Designing a nanobody against a Nitrosocosmicus ABM domain-containing protein

A phenylalanine stands out on one helix of the ABM domain-containing protein from Nitrosocosmicus, a large nonpolar ring in a stretch dotted with lysines and asparagines. This protein is the target, and the binder is a nanobody of 115 residues.

Target sequence: MSENIHVRAEFLIKEDNVEQFKKLIREMSRAVEVNEPTTLVYQAYFNTDGTKCMVPETYVDSKAVISHNESDASKMILPKIFNIAKLNTLDVYGNPNNELKKLLVGFNSQIFNLYTGFSRKGE

Starting nanobody: QVQLQESGGGLVQAGGSLRLSCAVSGITLAFYNMYWYRQAPGKQRELVAIIINGDIKYYADSAKGRFTISRDNTKNTVYLQMDNLKPEDTAVYYCNAFRRKNDYWGQGTQVTVSS

Predicted starting complex, target first:
Amino acid sequence: MSENIHVRAEFLIKEDNVEQFKKLIREMSRAVEVNEPTTLVYQAYFNTDGTKCMVPETYVDSKAVISHNESDASKMILPKIFNIAKLNTLDVYGNPNNELKKLLVGFNSQIFNLYTGFSRKGE
Amino acid sequence: QVQLQESGGGLVQAGGSLRLSCAVSGITLAFYNMYWYRQAPGKQRELVAIIINGDIKYYADSAKGRFTISRDNTKNTVYLQMDNLKPEDTAVYYCNAFRRKNDYWGQGTQVTVSS
């Protein structure tokens, strides 16, 4: 029923790199907000010392996830992020199509299919 | 036992090409984010290229347009094709596999680019 795809990415950051990572993820979030209307949510949450960052994302559908992954923002900013942080996990919630499933194999993502629940208006 | 074995380094003149290989055993390469780093004497280790999620590739600015990362899952091997080499590319090149806090490194292979 819902075509929305939710992604949860976890980054591990060395203490010396926390401030630079915060700068880069803010730059990423702003670029996505301005340029990617099919990305509905893109947020970054840090643990107390900033060495772990959870990035919840919501996309209108599987095509939107693929489009974000191929975007100028991803091509320009993600290499800078990967220079100072490691992607620990990337898990997916929803019902991805076959094209997105192929993409997710490379991340060894866990996929959690929608069983029940609701979203308020605008989701 | 997990092993990453780099090869293909050596001495090359500026403008030349080299192909580095990283043969991986003890893990299935397709499930890992694979990185090439390099470290020149007296410098910090720096990212060169990443291949993640099938064939999604990212390059450091110093490598864009000249270097290509690729992988062969049937041989469990990652490659770095380095074209139009410059003396500033001289470094030890390291292969790295990372997944879910598992962080494996090779021993490195020396690349020396003469002018």

Structures and outcomes alike are computed, not measured, with each change judged by its predicted interface. Residues are numbered sequentially along each chain, without an antibody numbering scheme. Every trial is made on, and compared with, the best design so far, called the incumbent.

Trial 1 changes Ala30 to Ile, Phe31 to Arg and Asn33 to Gln in the binder's CDR1 loop. The modelled interface improves greatly. The starting nanobody has no reliable placement on the target, whereas this one settles with Gln33 hydrogen bonded to the backbone of target Leu87. Binder Arg31 only grazes target Asn108, and Ile30 has no lasting partner. Glutamine's extra reach may help, but the three changes share the credit, and all are carried forward.

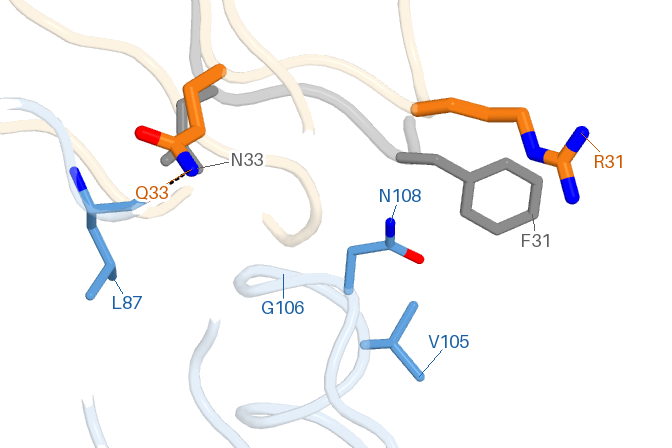
Phe31 to Arg and Asn33 to Gln, with old side chains in gray, new ones in orange, and target Leu87, Val105, Gly106 and Asn108 in blue. These views use one predicted model apiece and draw its polar contacts as dashes; the text follows the consensus of the predictions, so the two can differ.

Trial 2 changes Tyr58 to Asp and Tyr59 to Trp in CDR2, and comes out far behind in the prediction. Binder Tyr58 lies against target Leu78, Pro79 and Phe82 and hydrogen bonds to target Asn69, while Tyr59 merely brushes target Pro79. Neither replacement holds a contact, and binder Ile56 leaves target Phe107. A short, charged aspartate probably suits this nonpolar helical patch poorly, though the tryptophan may contribute.

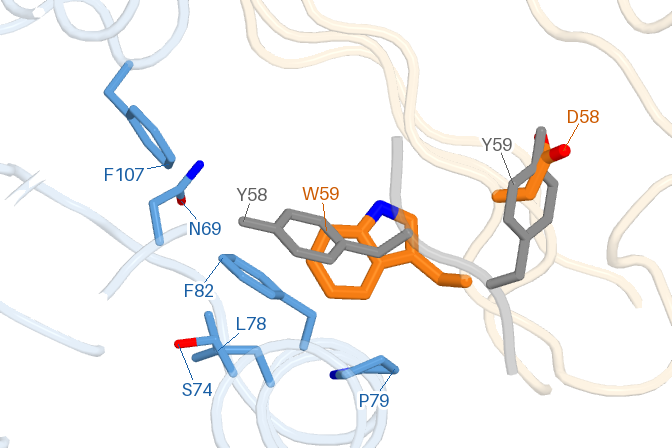
Tyr58 to Asp and Tyr59 to Trp, with target Asn69, Leu78, Pro79 and Phe82.

Trial 3, Phe98 to His in CDR3, is predicted to impair binding severely. The phenylalanine rests against Lys86 and Asn88 on a target strand, and with histidine the nanobody can no longer be placed reliably. The smaller, more polar ring may cover the lysine's hydrocarbon stem less well.

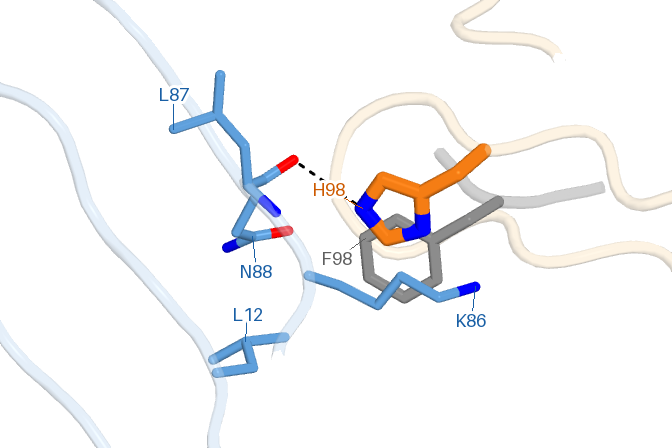
Phe98 to His, with target Leu12, Lys86, Leu87 and Asn88.

Trial 4 pairs Ile56 to Tyr in CDR2 with Phe98 to Ile. The variant underperforms heavily in silico. In the incumbent, Ile56 nestles against target Leu103 and Phe107, and Phe98 covers the strand; the variant has no dependable binding position. Crowding by the tyrosine and loss of the flat ring at 98 are both plausible causes.

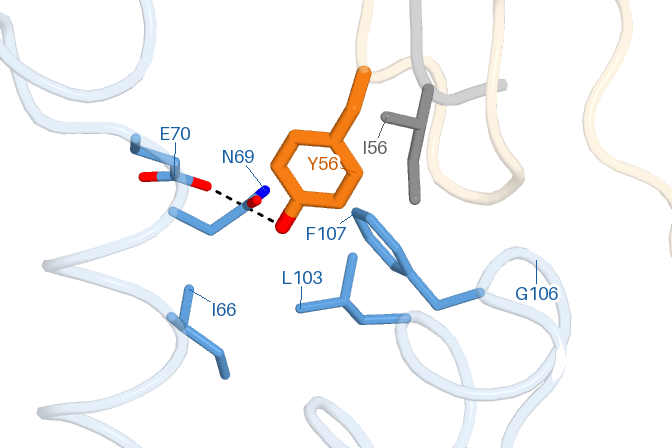
Ile56 to Tyr, with target Asn69, Glu70, Leu103 and Phe107.

Trial 5 changes Tyr58 to Trp, Tyr59 to Arg and, in CDR3, Asn96 to Tyr. The modelled interface deteriorates sharply. Trp58 meets target Pro79 and Asn83 but gives up the tyrosine's contacts with Asn69, Leu78 and Phe82, and Arg59 finds no steady partner. Tyr96 leans on target Lys86 where asparagine makes a hydrogen bond, and the backbone of binder Leu47 loses its bond to target Asn83. The added bulk seems a poor trade for these specific contacts.

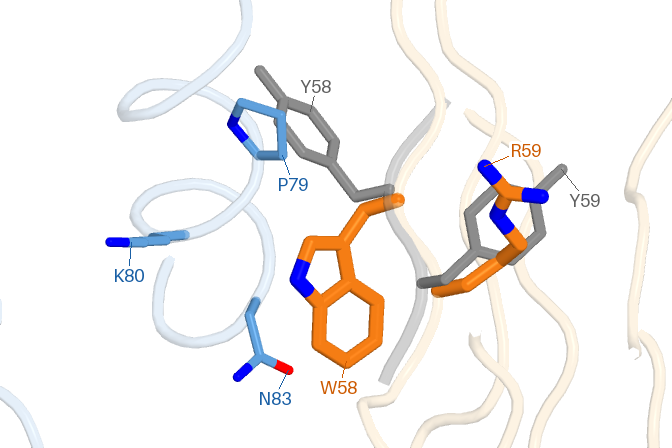
Tyr58 to Trp and Tyr59 to Arg near target Pro79, Lys80 and Asn83, with the old binder laid onto the new pose.

In trial 6, Phe98 to Gly and Asp103 to Tyr, both in CDR3, are together expected to reduce affinity greatly. No convincing complex forms. Binder Asp103 has only a glancing contact with target Lys86 beforehand, so removing the side chain at 98 and loosening the loop is the likelier cause, though it is not isolated.

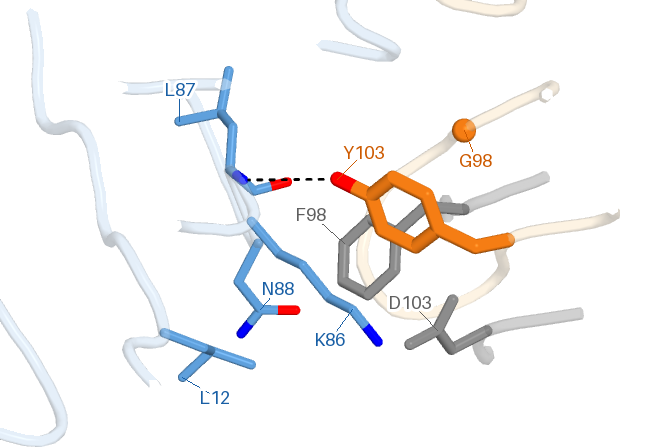
Phe98 to Gly and Asp103 to Tyr, with target Leu12, Lys86, Leu87 and Asn88.

Trial 7 combines Gln33 to His, Ile56 to Arg and Tyr59 to Ile, and falls far behind in the prediction. The nanobody again lacks a settled position. Histidine may fail to reproduce the glutamine's bond to target Leu87, and arginine brings a charge to where isoleucine meets the target's nonpolar Leu103 and Phe107. The trial 1 design remains the incumbent.

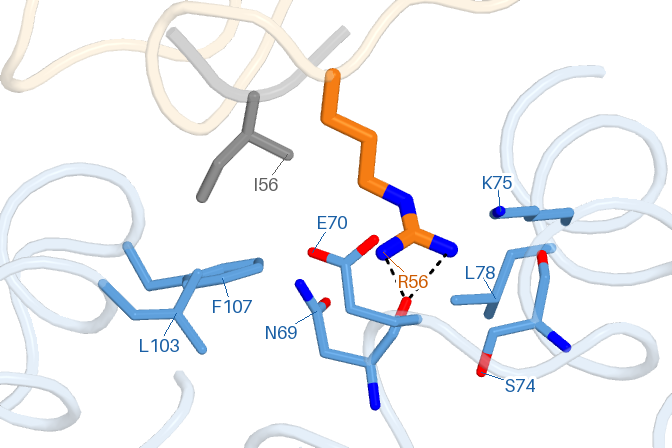
Ile56 to Arg, with target Asn69, Glu70, Leu103 and Phe107.

Trial 8, Phe98 to Tyr, is predicted to improve binding. The ring stays against target Lys86, and the residue now hydrogen bonds to target Asn88, suggesting that tyrosine keeps the useful shape while satisfying a polar neighbor. Binder Arg31 gains a bond to target Asn108, and binder Tyr58 reaches target Ser74 and the backbone of Asn69. Binder Tyr35 loses contact with target Lys86, and binder Lys101 no longer sits near the like charge of target Lys52. This design becomes the incumbent.

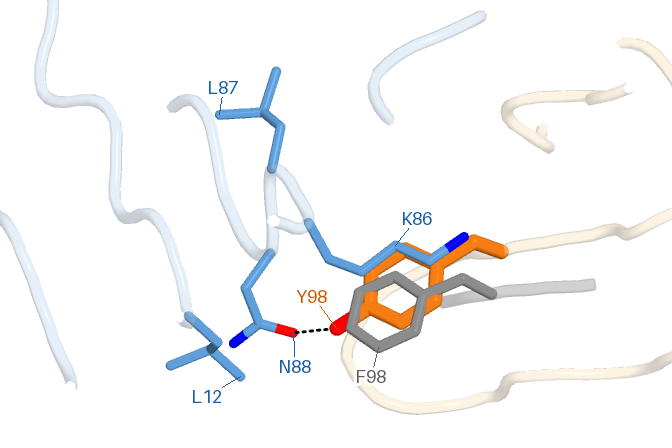
Phe98 to Tyr, with target Leu12, Lys86, Leu87 and Asn88.

Trial 9 changes Asn53 to Ser in CDR2 and comes out about level in the prediction. Both residues hydrogen bond to the backbone of target Lys102, and serine replaces packing against target Gly106 with a bond to its backbone. The bond to target Asn108 passes from binder Arg31 to Arg99. Either small polar side chain appears to serve, and the incumbent keeps Asn53.

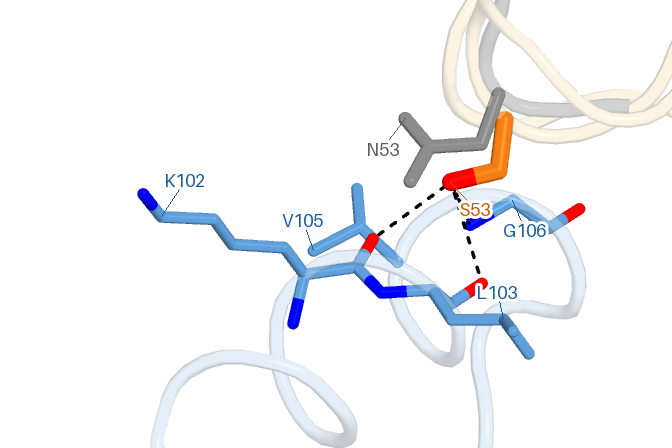
Asn53 to Ser, with target Lys102, Leu103, Val105 and Gly106.

Trial 10 changes Tyr35 to Ser in CDR1. A large reduction in affinity is expected. The tyrosine touches target Phe82, while serine makes no lasting contact. Binder Ile52 now meets Phe82 and binder Asp103 forms a salt bridge with target Lys86, but these apparently cannot make up for the space the ring leaves empty.

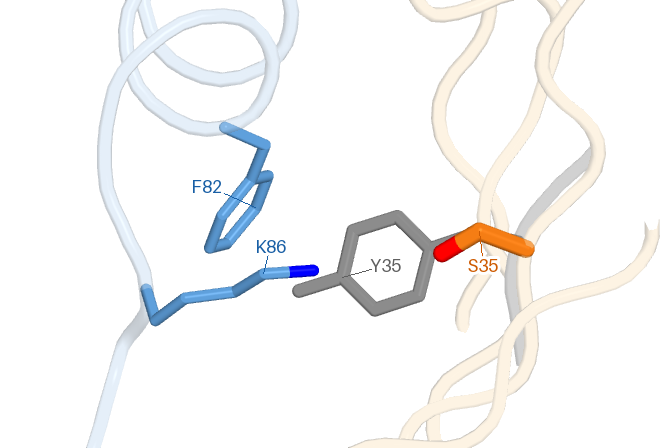
Tyr35 to Ser, with target Phe82 and Lys86.

Trial 11, Arg31 to Pro with Tyr32 to Gln in CDR1, underperforms by a wide margin in silico. Proline gives up the arginine's bond to target Asn108. Gln32 lies against target Gly106 and Phe107 and bonds backbone to backbone with the glycine, which tyrosine only skims. Despite further gains in CDR3, binder Tyr37, Ile56 and Tyr58 lose their contacts with target Lys86, Phe107 and Phe82, respectively. A reshaped CDR1 may be shifting the rest of the binding face.

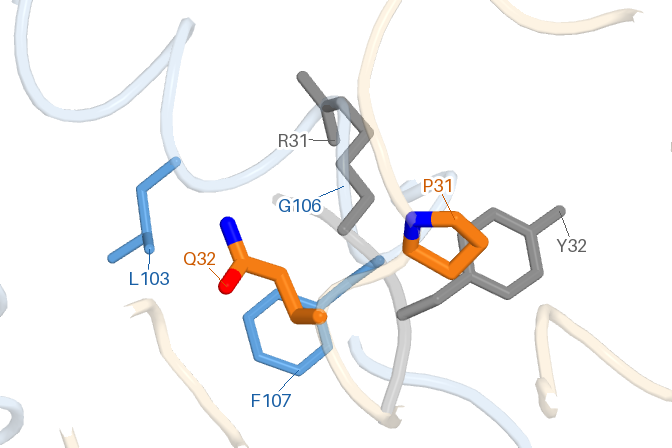
Arg31 to Pro and Tyr32 to Gln near target Leu103, Gly106 and Phe107, with the old binder laid onto the new pose.

Trial 12 changes Ile56 to Leu and comes out ahead in the prediction. Leucine keeps the contacts with target Leu103 and Phe107 and adds one with Asn69. It has the same size and nonpolar character as isoleucine but branches farther from the backbone, which probably fits this spot better. Leu56 joins the incumbent.

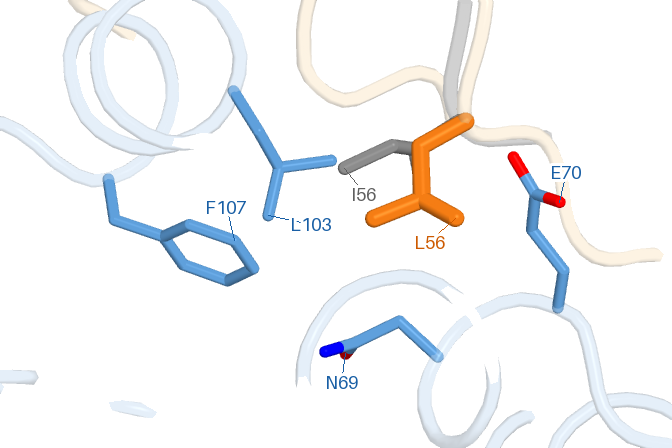
Ile56 to Leu, with target Asn69, Glu70, Leu103 and Phe107.

With Asn96 to Arg and Arg100 to Gln, both in CDR3, the modelled interface deteriorates in trial 13. Arg96 puts a positive charge beside target Lys86 in place of a hydrogen bond. Gln100 trades contact with target Thr89 for bonds to target Asn108 and the backbone of Asn88. Binder Asp103 gains a salt bridge to Lys86, but binder Gln33, Tyr35 and Tyr37 lose contacts. Charge repulsion is a reasonable suspect, although the two changes are not separated.

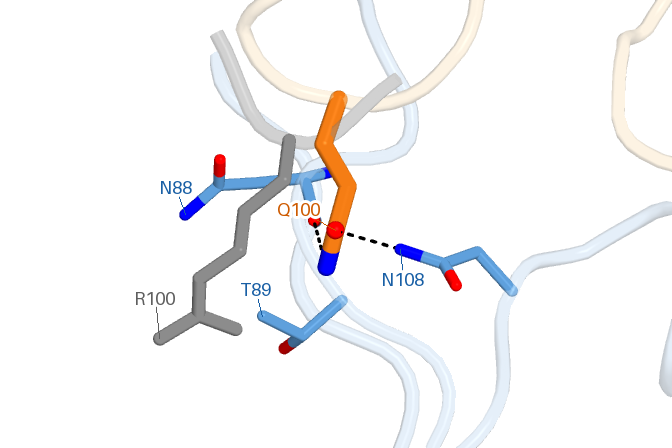
Arg100 to Gln, with target Asn88, Thr89 and Asn108.

Trial 14, Tyr35 to Asp, is predicted to impair binding greatly. With the ring beside target Phe82 replaced by a carboxylate, the nanobody has no trustworthy placement. Together with the serine result, this suggests that short polar side chains do not suit position 35.

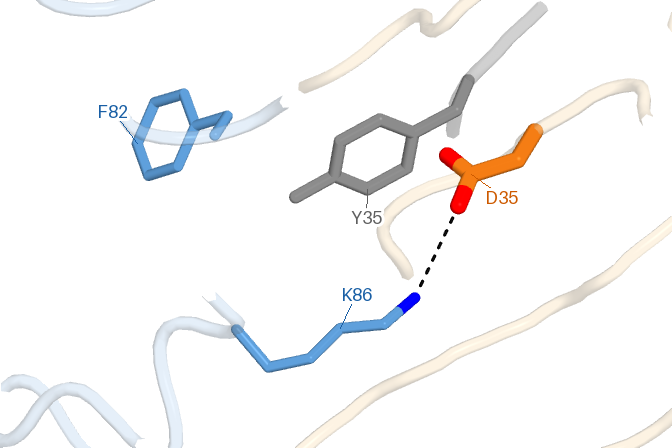
Tyr35 to Asp, with target Phe82 and Lys86.

Trial 15 changes Tyr58 to Asp and Tyr98 to Pro. The prediction puts it far behind, with no well-defined complex. Binder Tyr58 spans target Ser74, Lys75, Leu78, Pro79 and Phe82, and binder Tyr98 covers target Lys86 and Asn88. Removing both rings presumably weakens the hold on helix and strand at once, and proline may also distort CDR3.

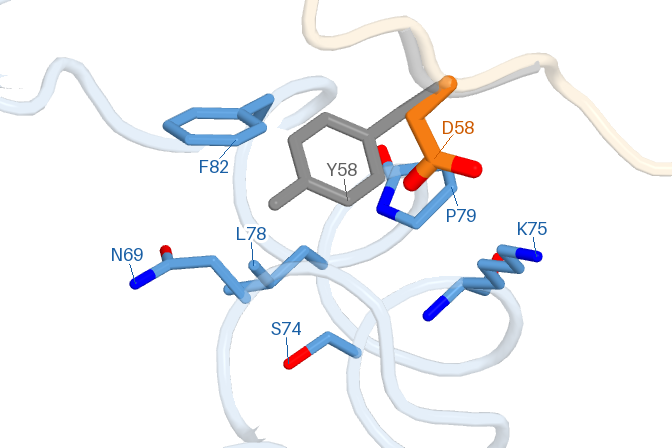
Tyr58 to Asp near target Asn69, Leu78, Pro79 and Phe82, with the variant laid onto the earlier design's pose.

Trial 16 changes Leu29 to Ile in CDR1 and Arg100 to Asn, a pair expected to enhance affinity. Position 29 has no steady contact either way. Asn100 gives up target Thr89 to lie against target Asn108 and hydrogen bond to it, a natural pairing of amides. Binder Arg99 gains a bond to the backbone of target Phe107, and binder Leu47 replaces Tyr35 against target Phe82. The contacts point toward Asn100, but an indirect effect of Ile29 is possible. Both are carried forward.

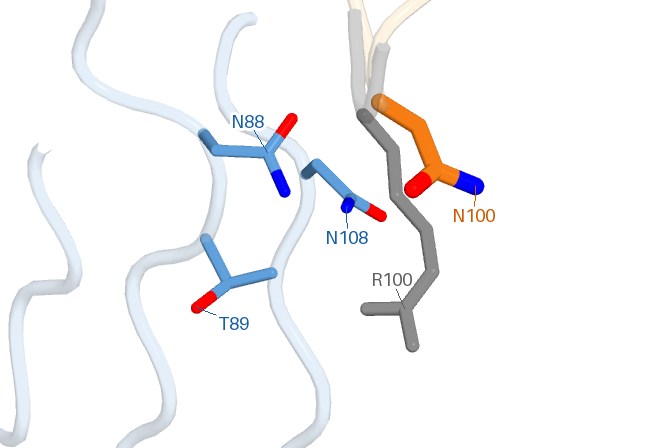
Arg100 to Asn, with target Asn88, Thr89 and Asn108.

Trial 17 changes Tyr32 to Asn and Tyr98 to Asp, and underperforms in silico. Position 32 just brushes target Gly106 in both designs. Asp98 forms a salt bridge with target Lys86 but loses the tyrosine's hold on Asn88. Binder Asn100 gains a backbone bond to Lys86, while binder Ile30, Gln33 and Leu56 part from target Val105, Leu87 and Phe107, respectively. Charge pairing may replace only part of what the ring provides, though Asn32 could also contribute.

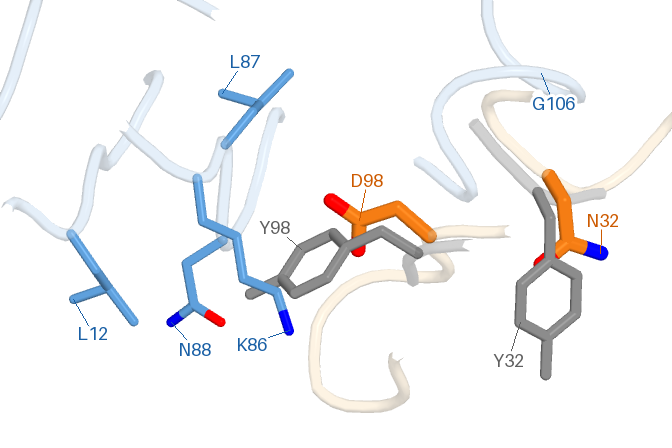
Tyr98 to Asp and Tyr32 to Asn, with target Lys86, Leu87, Asn88 and Gly106.

The best design overall comes from trial 16 and far outperforms the start in silico. It carries Ile29, Ile30, Arg31, Gln33, Leu56, Tyr98 and Asn100.

Final nanobody: QVQLQESGGGLVQAGGSLRLSCAVSGITIIRYQMYWYRQAPGKQRELVAIIINGDLKYYADSAKGRFTISRDNTKNTVYLQMDNLKPEDTAVYYCNAYRNKNDYWGQGTQVTVSS

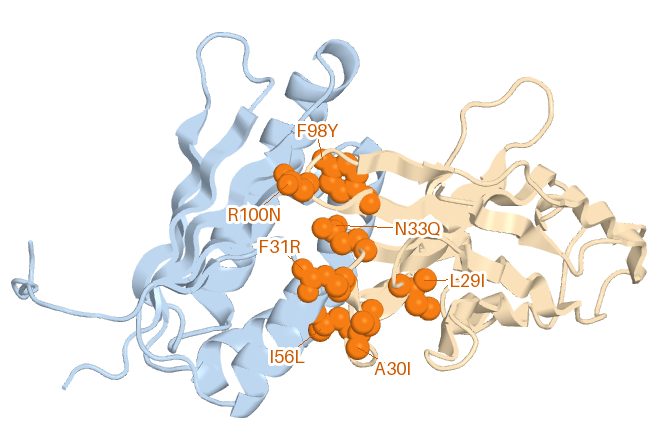
The whole final complex, with the target in pale blue, the binder in pale orange and the side chains that differ from the start as orange spheres.

The predictions favor a binder that covers the target's nonpolar patches with closely fitting side chains. Tyrosine at binder position 58 lies along the helical surface from target Ser74 to Phe82, with binder Leu47 and Ile50 also meeting that phenylalanine. Leucine is preferred to isoleucine at 56, facing target Leu103 and Phe107. Position 35 favors tyrosine over serine or aspartate, even though its direct contact is absent from the final model.

Along the target strand, the predictions favor tyrosine at binder position 98, against target Lys86 and Asn88, surrounded by neutral hydrogen bonding groups. Binder Tyr37 and Asn96 bond to target Lys86, binder Gln33 to the backbone of target Leu87, and binder Asn100 to Asn108 in the nearby target loop. Position 53 accepts asparagine or serine for bonding to the target backbone.

The clearest things to avoid are histidine at 98 and short polar residues at 35, each tested alone. Evidence from combined changes also weighs against dropping the ring at 98, aspartate or tryptophan at 58, tyrosine or arginine at 56 or 96, and proline at 31 with glutamine at 32. In these models, a new salt bridge to target Lys86 does not offset the loss of established contacts.